The target is the ribonuclease VapC from Cyanophyceae.

Target sequence: MILIDSDILIDVLRNQQIAVERLLALSESETLAVGVVTQMELIVGCQNMSELRRVERLLSGFEIQDLTIDISRRAVDLLRTYRLSHGLLMADALIAATALVNQISFLTRNQRDYRFIDELELLPLL

Starting nanobody, numbered sequentially along the chain: QVQLVESGGGLVQAGGSLRLSCAASGFTDSFDNAAWYRQAPGKEREWVAAINYSGSSTKYADSVKGRFTISRDNAKNTVYLQMNSLKPEDTAVYYCYVYDRDTYWGQGTQVTVSA

Predicted structure:
């Protein structure tokens, strides 16, 4: 199972061929997942019902990873550890905590935002 | 400003080995994503191998699994492709690819595998 970050999903929504091909290739061998924080970010970015329906169609192919008590506590611990040293943001902490608690790999274009988090498995960008 | 320079290509007999290097310059610290692509004569460019920032996670095309190894040395800003058990089908121009906020390609290095 692979947790997919919003930056990749935004590229897919913009019909970028490389991003679409990457996800299709991964989906042949892996279950794709999206954290609920990423789902919220995509919904917040919609300006009309047409965009919302497109986001919902995209996400229908993904397993949504909800926030749990353990995820919320892990996100607080990540902020305690990395906020002052690396500027970790609240949304990024919740997303990283989702991957860590659920023991799943994480795919993002912006490895710089996460690569300092020990134990987080960052997949290479194809 | 940013430059990727491949080296280590050449002519080798089937069953032989080569090590490709890709030296990156123009980054202030270590770059994020790296990969190798190749393009055989008359074919489209295809992905070969990829590596994350730390080197802890790698992926390979099915055609090269078990024969090729991607690695990196972040102190030298360099990515490697160790190619073992080479086959004539591996004959191609090999390109270094880096994604770090933007996409960068090397100029390519020729690998020729003779029967």
């Amino acid at each position: 199972m692979i947790l997919i970050d919003s930056d990749i999903l935004i590229d897919v929504l913009r019909n970028q061929q490389i991003a679409v091909e990457r996800l299709l290739a991964l989906s042949e061998s892996e279950t794709l997942a999206v954290g609920v924080v990423t789902q919220m970010e995509l919904i917040v970015g919609c300006q009309n019902m047409s965009e919302l329906r497109r986001v919902e169609r995209l996400l229908s192919g993904f397993e949504i990873q909800d926030l749990t008590i353990d995820i919320s506590r892990r996100a607080v611990d990540l902020l305690r550890t990395y906020r002052l040293s690396h500027g970790l943001l609240m949304a990024d902490a919740l997303i990283a905590a989702t991957a860590l608690v659920n023991q799943i790999s994480f795919l993002t274009r912006n490895q710089r935002d996460y690569r300092f988090i020990d134990e987080l498995e960052l997949l290479p960008l194809l | 400003q940013v430059q990727l320079v491949e080296s280590g290509g050449g002519l080798v007999q089937a069953g032989g080995s080569l090590r490709l290097s890709c030296a990156a310059s123009g980054f202030t610290d270590s770059f994020d994503n790296a990969a190798w692509y190749r393009q055989a004569p008359g074919k489209e460019r295809e992905w070969v191998a990829a590596i994350n920032y730390s080197g802890s996670s790698t992926k390979y095309a099915d055609s090269v699994k078990g024969r090729f190894t991607i690695s990196r040395d972040n102190a030298k800003n360099t990515v490697y492709l160790q190619m073992n058990s080479l086959k004539p089908e591996d004959t191609a121009v090999y390109y270094c690819y880096v994604y770090d906020r933007d996409t960068y390609w090397g100029q390519g290095t020729q690998v020729t595998v003779s029967a």

All structures and outcomes here are computed predictions, with no laboratory measurement behind them.

## Step 1: N52->Q and Y99->E

Benchmarked against the starting design, this variant ranks far lower for predicted binding. Originally, N52 in CDR2 hydrogen-bonds to the backbone of target L122 and rests on P124, while Y99 in CDR3 contacts target R109 and L125. The variant has no reliable pose. Glutamine may be too long, or glutamate a poor substitute for the ring. Neither is kept.

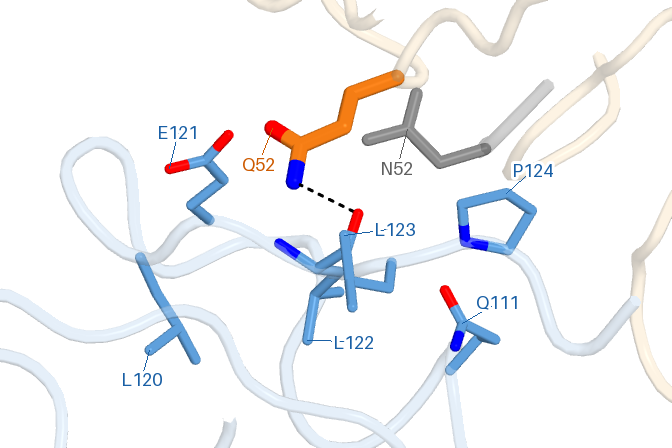
N52->Q near target L122 and P124, with the old side chain gray, the new one orange and target residues blue. Dashes in these pictures mark polar contacts in a single prediction; a bond that most other predictions lack is treated as absent in the text.

## Step 2: D32->S and A34->G

These CDR1 mutations are predicted to improve on the starting design, and both are kept. D32 formed a salt bridge with target R115 and touched Q111 and R112. The smaller S32 stays against Q111 and hydrogen-bonds to R115. Position 34 makes no steady contact either way.

Nearby, binder D29 loses its salt bridges, while the backbones of T28 and D29 gain hydrogen bonds to target R112 and R115, respectively. The loop may fit better this way, though neither mutation can be credited alone.

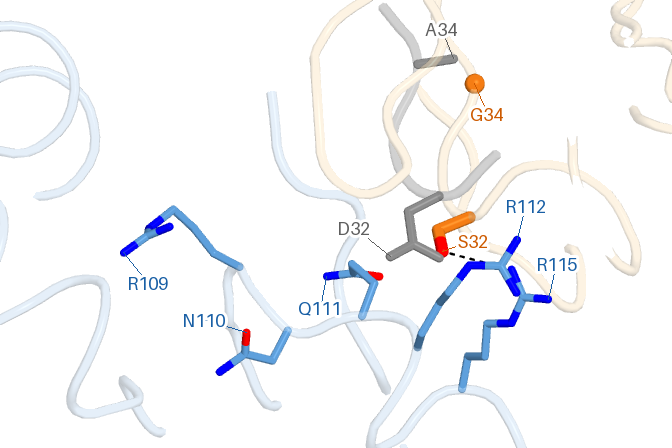
D32->S and A34->G with target Q111, R112 and R115.

## Step 3: I51->L and Y53->R

Next to the best design so far, this CDR2 variant is expected to bind far worse. I51 only grazed target P124, whereas Y53 lay against target R115. No dependable pose emerges. Repulsion between two arginines is a plausible cause, and both mutations are dropped.

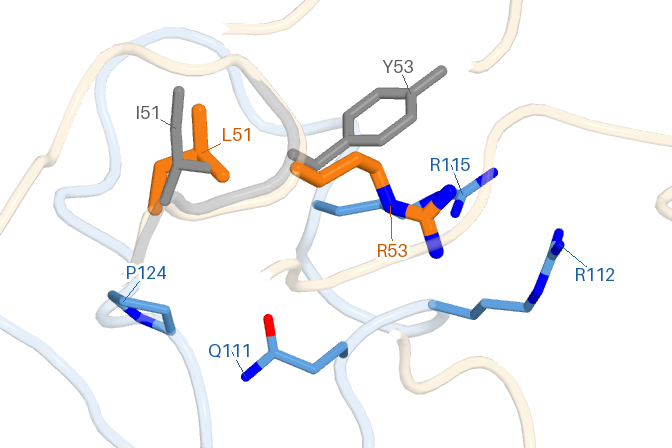
Y53->R and I51->L, overlaid on the earlier pose, with target R115 and P124.

## Step 4: Y53->D and S56->H

Predicted binding falls sharply, and the pair is discarded. S56 only brushed target E121, and the model cannot place the variant with confidence. Aspartate could complement target R115, so the result suggests that the ring at 53 matters more than charge, although histidine may also contribute.

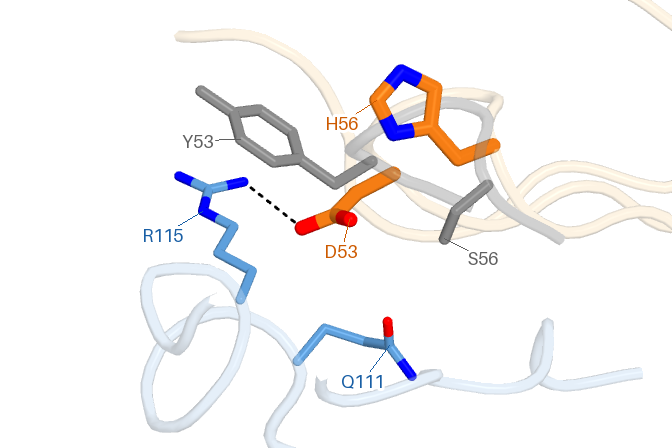
Y53->D and S56->H with target Q111 and R115.

## Step 5: S57->Y and Y97->F

This variant ranks above the best design so far in predicted binding and replaces it. In CDR2, S57 skimmed target residues 121 to 124, whereas Y57 packs against E121, L123 and P124. In CDR3, Y97 hydrogen-bonded to the backbone of target L125, and F97 instead packs against L126. Both rings suit this largely nonpolar tail, so either could account for the gain.

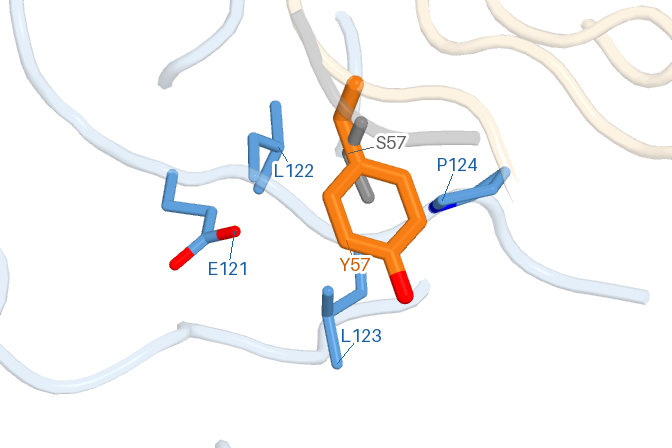
S57->Y beside target E121, L122, L123 and P124.

## Step 6: S30->W and Y53->F

The prediction is far worse than for the best design so far, so neither mutation stays. The backbone of S30 hydrogen-bonded to target R115, the residue Y53 leans on. The new pose is uncertain. Since phenylalanine preserves the ring, crowding of CDR1 by tryptophan seems the likelier cause.

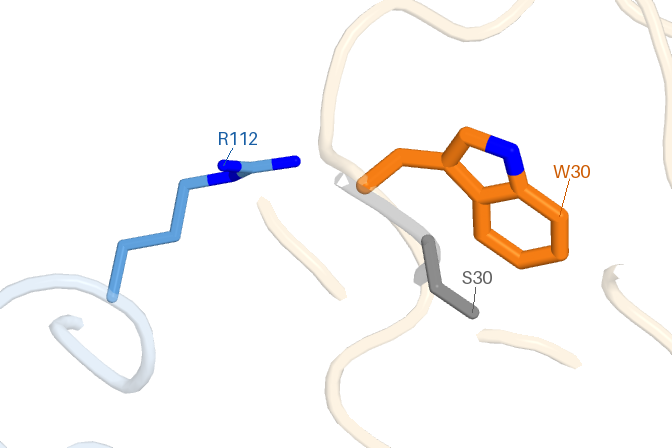
S30->W, overlaid on the earlier pose, near target R112.

## Step 7: T28->D and R101->G

Next to the best design so far, this variant is expected to bind far better, and both mutations carry forward. T28 in CDR1 had no steady contact by this stage, but D28 hydrogen-bonds through its backbone to target R112 and R115. In CDR3, R101 held a positive charge near target R112, while G101 makes no lasting contact. Both mutations make the binder more negative beside an arginine patch, which probably helps, though their shares cannot be separated.

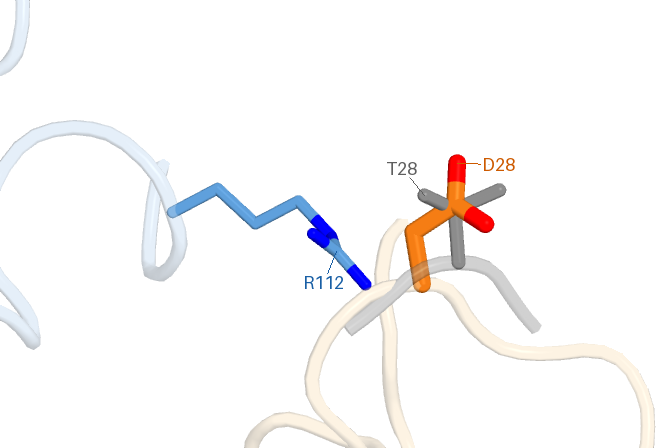
T28->D beside target R112.

## Step 8: D29->L and N52->D

Computed binding drops steeply, and both mutations are rejected. The backbone of D29 bonded to target R115, and N52 to the backbone of target L122. No trustworthy pose remains. Leucine removes an acid near the arginines, while aspartate cannot donate a side-chain hydrogen bond as asparagine can. Either loss could matter.

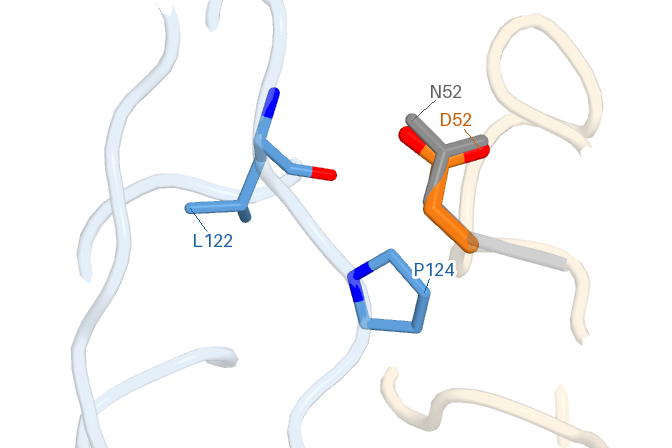
N52->D, overlaid on the earlier pose, with target L122 and P124.

## Step 9: D29->E and Y53->F

This variant ranks about level with the best design so far for predicted binding and is not adopted. E29 retains the backbone bond to target R115, and F53 still lies against that arginine. The tyrosine hydroxyl thus appears dispensable, which supports suspecting tryptophan in step 6.

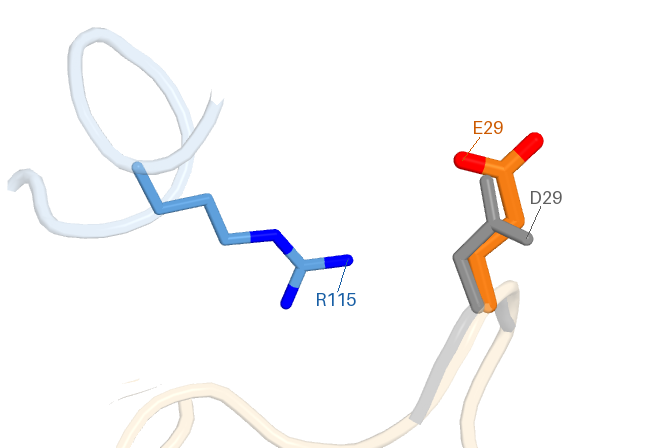
D29->E beside target R115.

## Step 10: F31->V and S32->Y

The modelled result is far worse, and the pair is set aside. F31 scarcely touched target R115, while S32 bonded to it and sat against Q111. The variant has no convincing pose. Tyrosine may be too large for that space, or valine may deprive CDR1 of internal support.

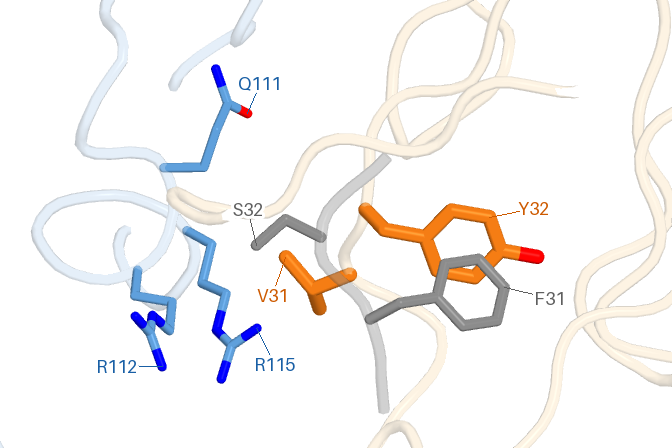
S32->Y and F31->V with target Q111, R112 and R115.

## Step 11: Y53->V and Y99->S

Next to the best design so far, this variant is expected to bind much more weakly and is dropped. Y53 covered target R115, while Y99 packed against target Q111 and L125 and bonded to the backbone of R109. Placement becomes unreliable, plausibly because two small side chains cannot replace the surface of two rings.

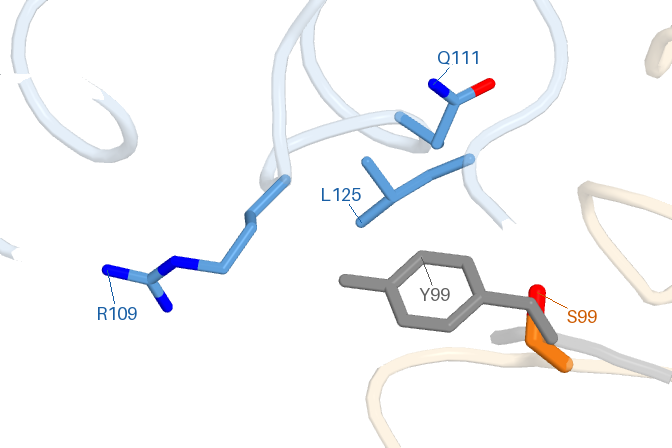
Y99->S, overlaid on the earlier pose, with target R109, Q111 and L125.

## Step 12: N33->S and Y57->F

Predicted binding is essentially unchanged, and the best design so far stands. Like N33, S33 hydrogen-bonds to target Q111 and the backbone of L125 and touches P124, although it loses the packing against Q111. F57 retains the tyrosine's contacts with the target's tail. A small polar group at 33 and a plain ring at 57 appear sufficient.

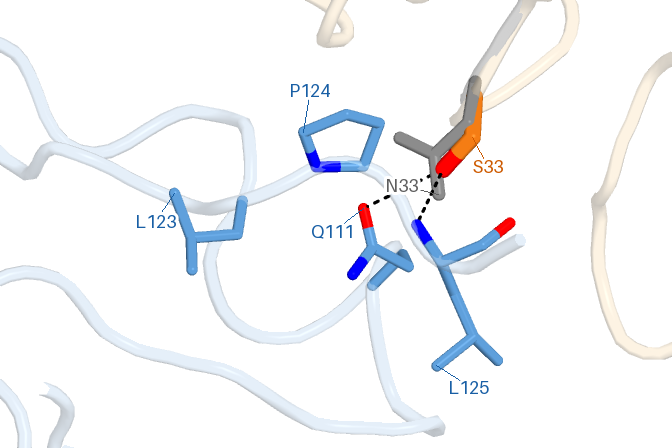
N33->S with target Q111, P124 and L125.

## Step 13: D29->E and N33->G

This variant ranks far below the best design so far in predicted binding and is discarded. Its pose is unresolved. E29 was tolerated in step 9, so suspicion falls on glycine, which has no side chain to link target Q111 and L125 as asparagine and serine do.

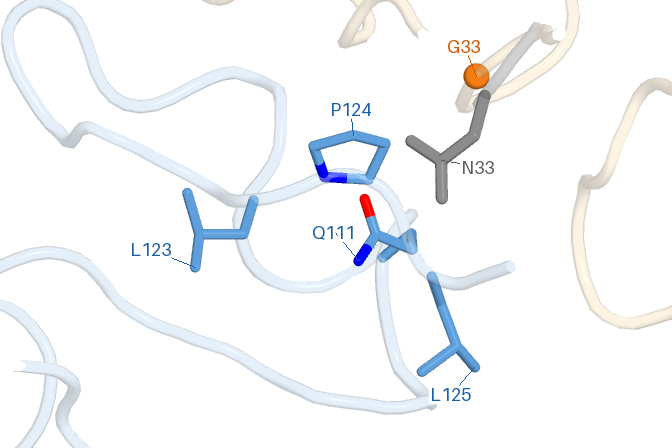
N33->G, overlaid on the earlier pose, with target Q111, P124 and L125.

## Step 14: I51->V and F97->M

The prediction is about equivalent to the best design so far, which is retained. V51 grazes target P124 just as isoleucine did. M97 only brushes target L125 and L126, where F97 packed against L126. Close packing at 97 therefore seems not to be essential.

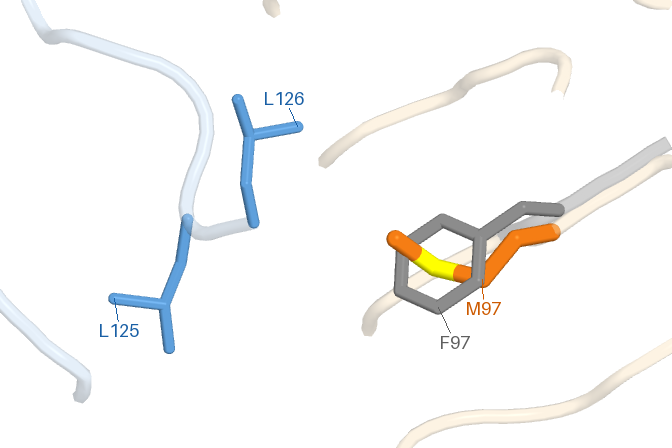
F97->M beside target L125 and L126.

## Step 15: S30->G and S32->G

Next to the best design so far, this variant is expected to bind far worse, so both serines stay. S30 bonded through its backbone to target R112 and R115, and S32 engaged target Q111 and R115. No firm pose is found. Glycines remove the hydroxyls and may leave CDR1 too flexible to present its backbone.

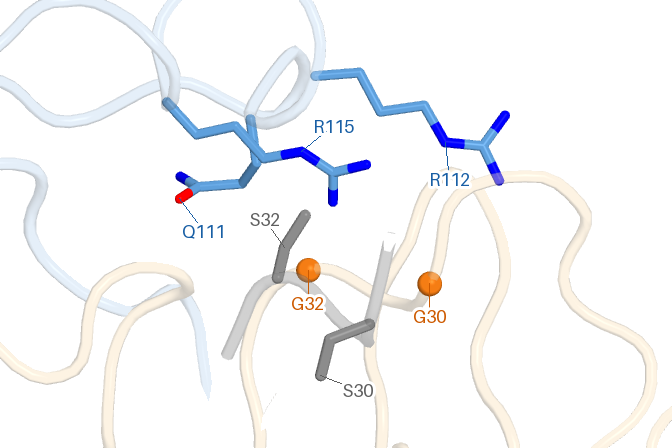
S32->G and S30->G with target Q111, R112 and R115.

## Step 16: D28->E and Y99->K

Predicted binding decreases, and neither mutation is kept. E28 loses the backbone bonds to target R112 and R115 despite having the same charge as aspartate. K99 gives up the tyrosine's contacts, packs against target L126 and approaches the like-charged target R22. Binder A35 also gains contact with L126, but this apparently does not offset the losses.

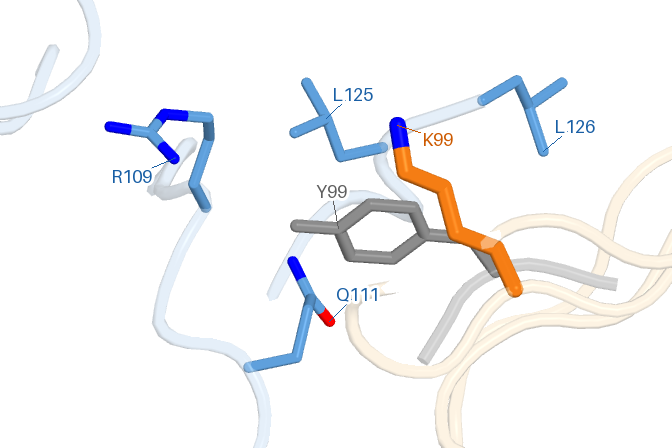
Y99->K with target R109, Q111, L125 and L126.

## Step 17: D29->E and Y53->E

This variant ranks far lower for predicted binding than the best design so far and is rejected. It has no credible pose. Step 9 combined the same E29 with F53 and preserved both contacts with target R115, so the comparison points to glutamate at 53. Opposite charge apparently cannot replace a flat ring against this arginine.

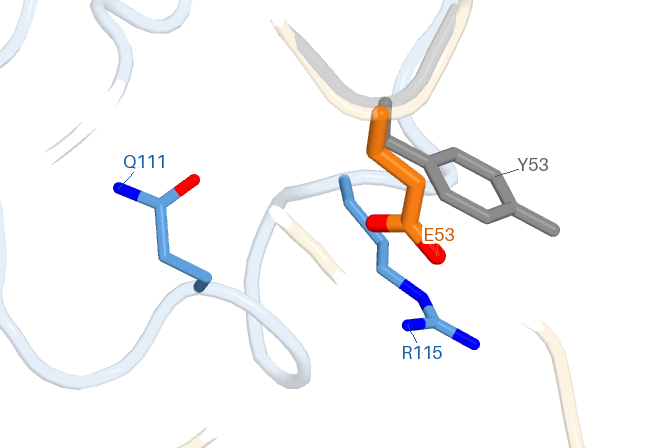
Y53->E, overlaid on the earlier pose, with target Q111 and R115.

## What the target favors

The best design overall comes from step 7 and carries T28->D, D32->S, A34->G, S57->Y, Y97->F and R101->G. It has a confidently modelled interface and is predicted to bind far better than the start.

Final sequence: QVQLVESGGGLVQAGGSLRLSCAASGFDDSFSNGAWYRQAPGKEREWVAAINYSGSYTKYADSVKGRFTISRDNAKNTVYLQMNSLKPEDTAVYYCFVYDGDTYWGQGTQVTVSA

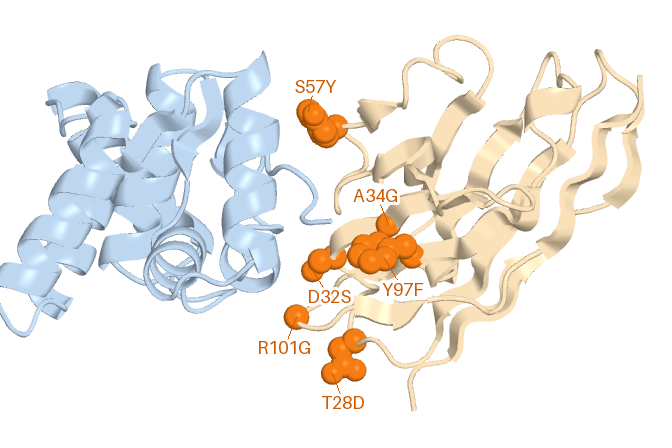
The final complex, with the target pale blue, the binder pale orange and side chains that differ from the start as orange spheres.

At target R112 and R115, the predictions favor small or acidic binder residues. The backbone of D28, D29 and S30 supplies hydrogen bonds, S32 bonds to R115, and D100 forms salt bridges with both arginines. Position 53 needs an aromatic ring against R115, either tyrosine or phenylalanine.

Along target Q111 and the tail from E121 to L126, the predictions favor polar anchors among packing residues. Asparagine or serine at binder 33 and asparagine at 52 bond to the target backbone. Y99 and a ring at 57 provide packing, joined by W47, A50 and the more tolerant position 97.

The predictions argue against positive charge near the arginines, bulky residues or glycines at 30 and 32, glycine at 33, and replacing N52 or the rings at 53 and 99. Because mutations came in pairs, these single-position preferences remain inferences.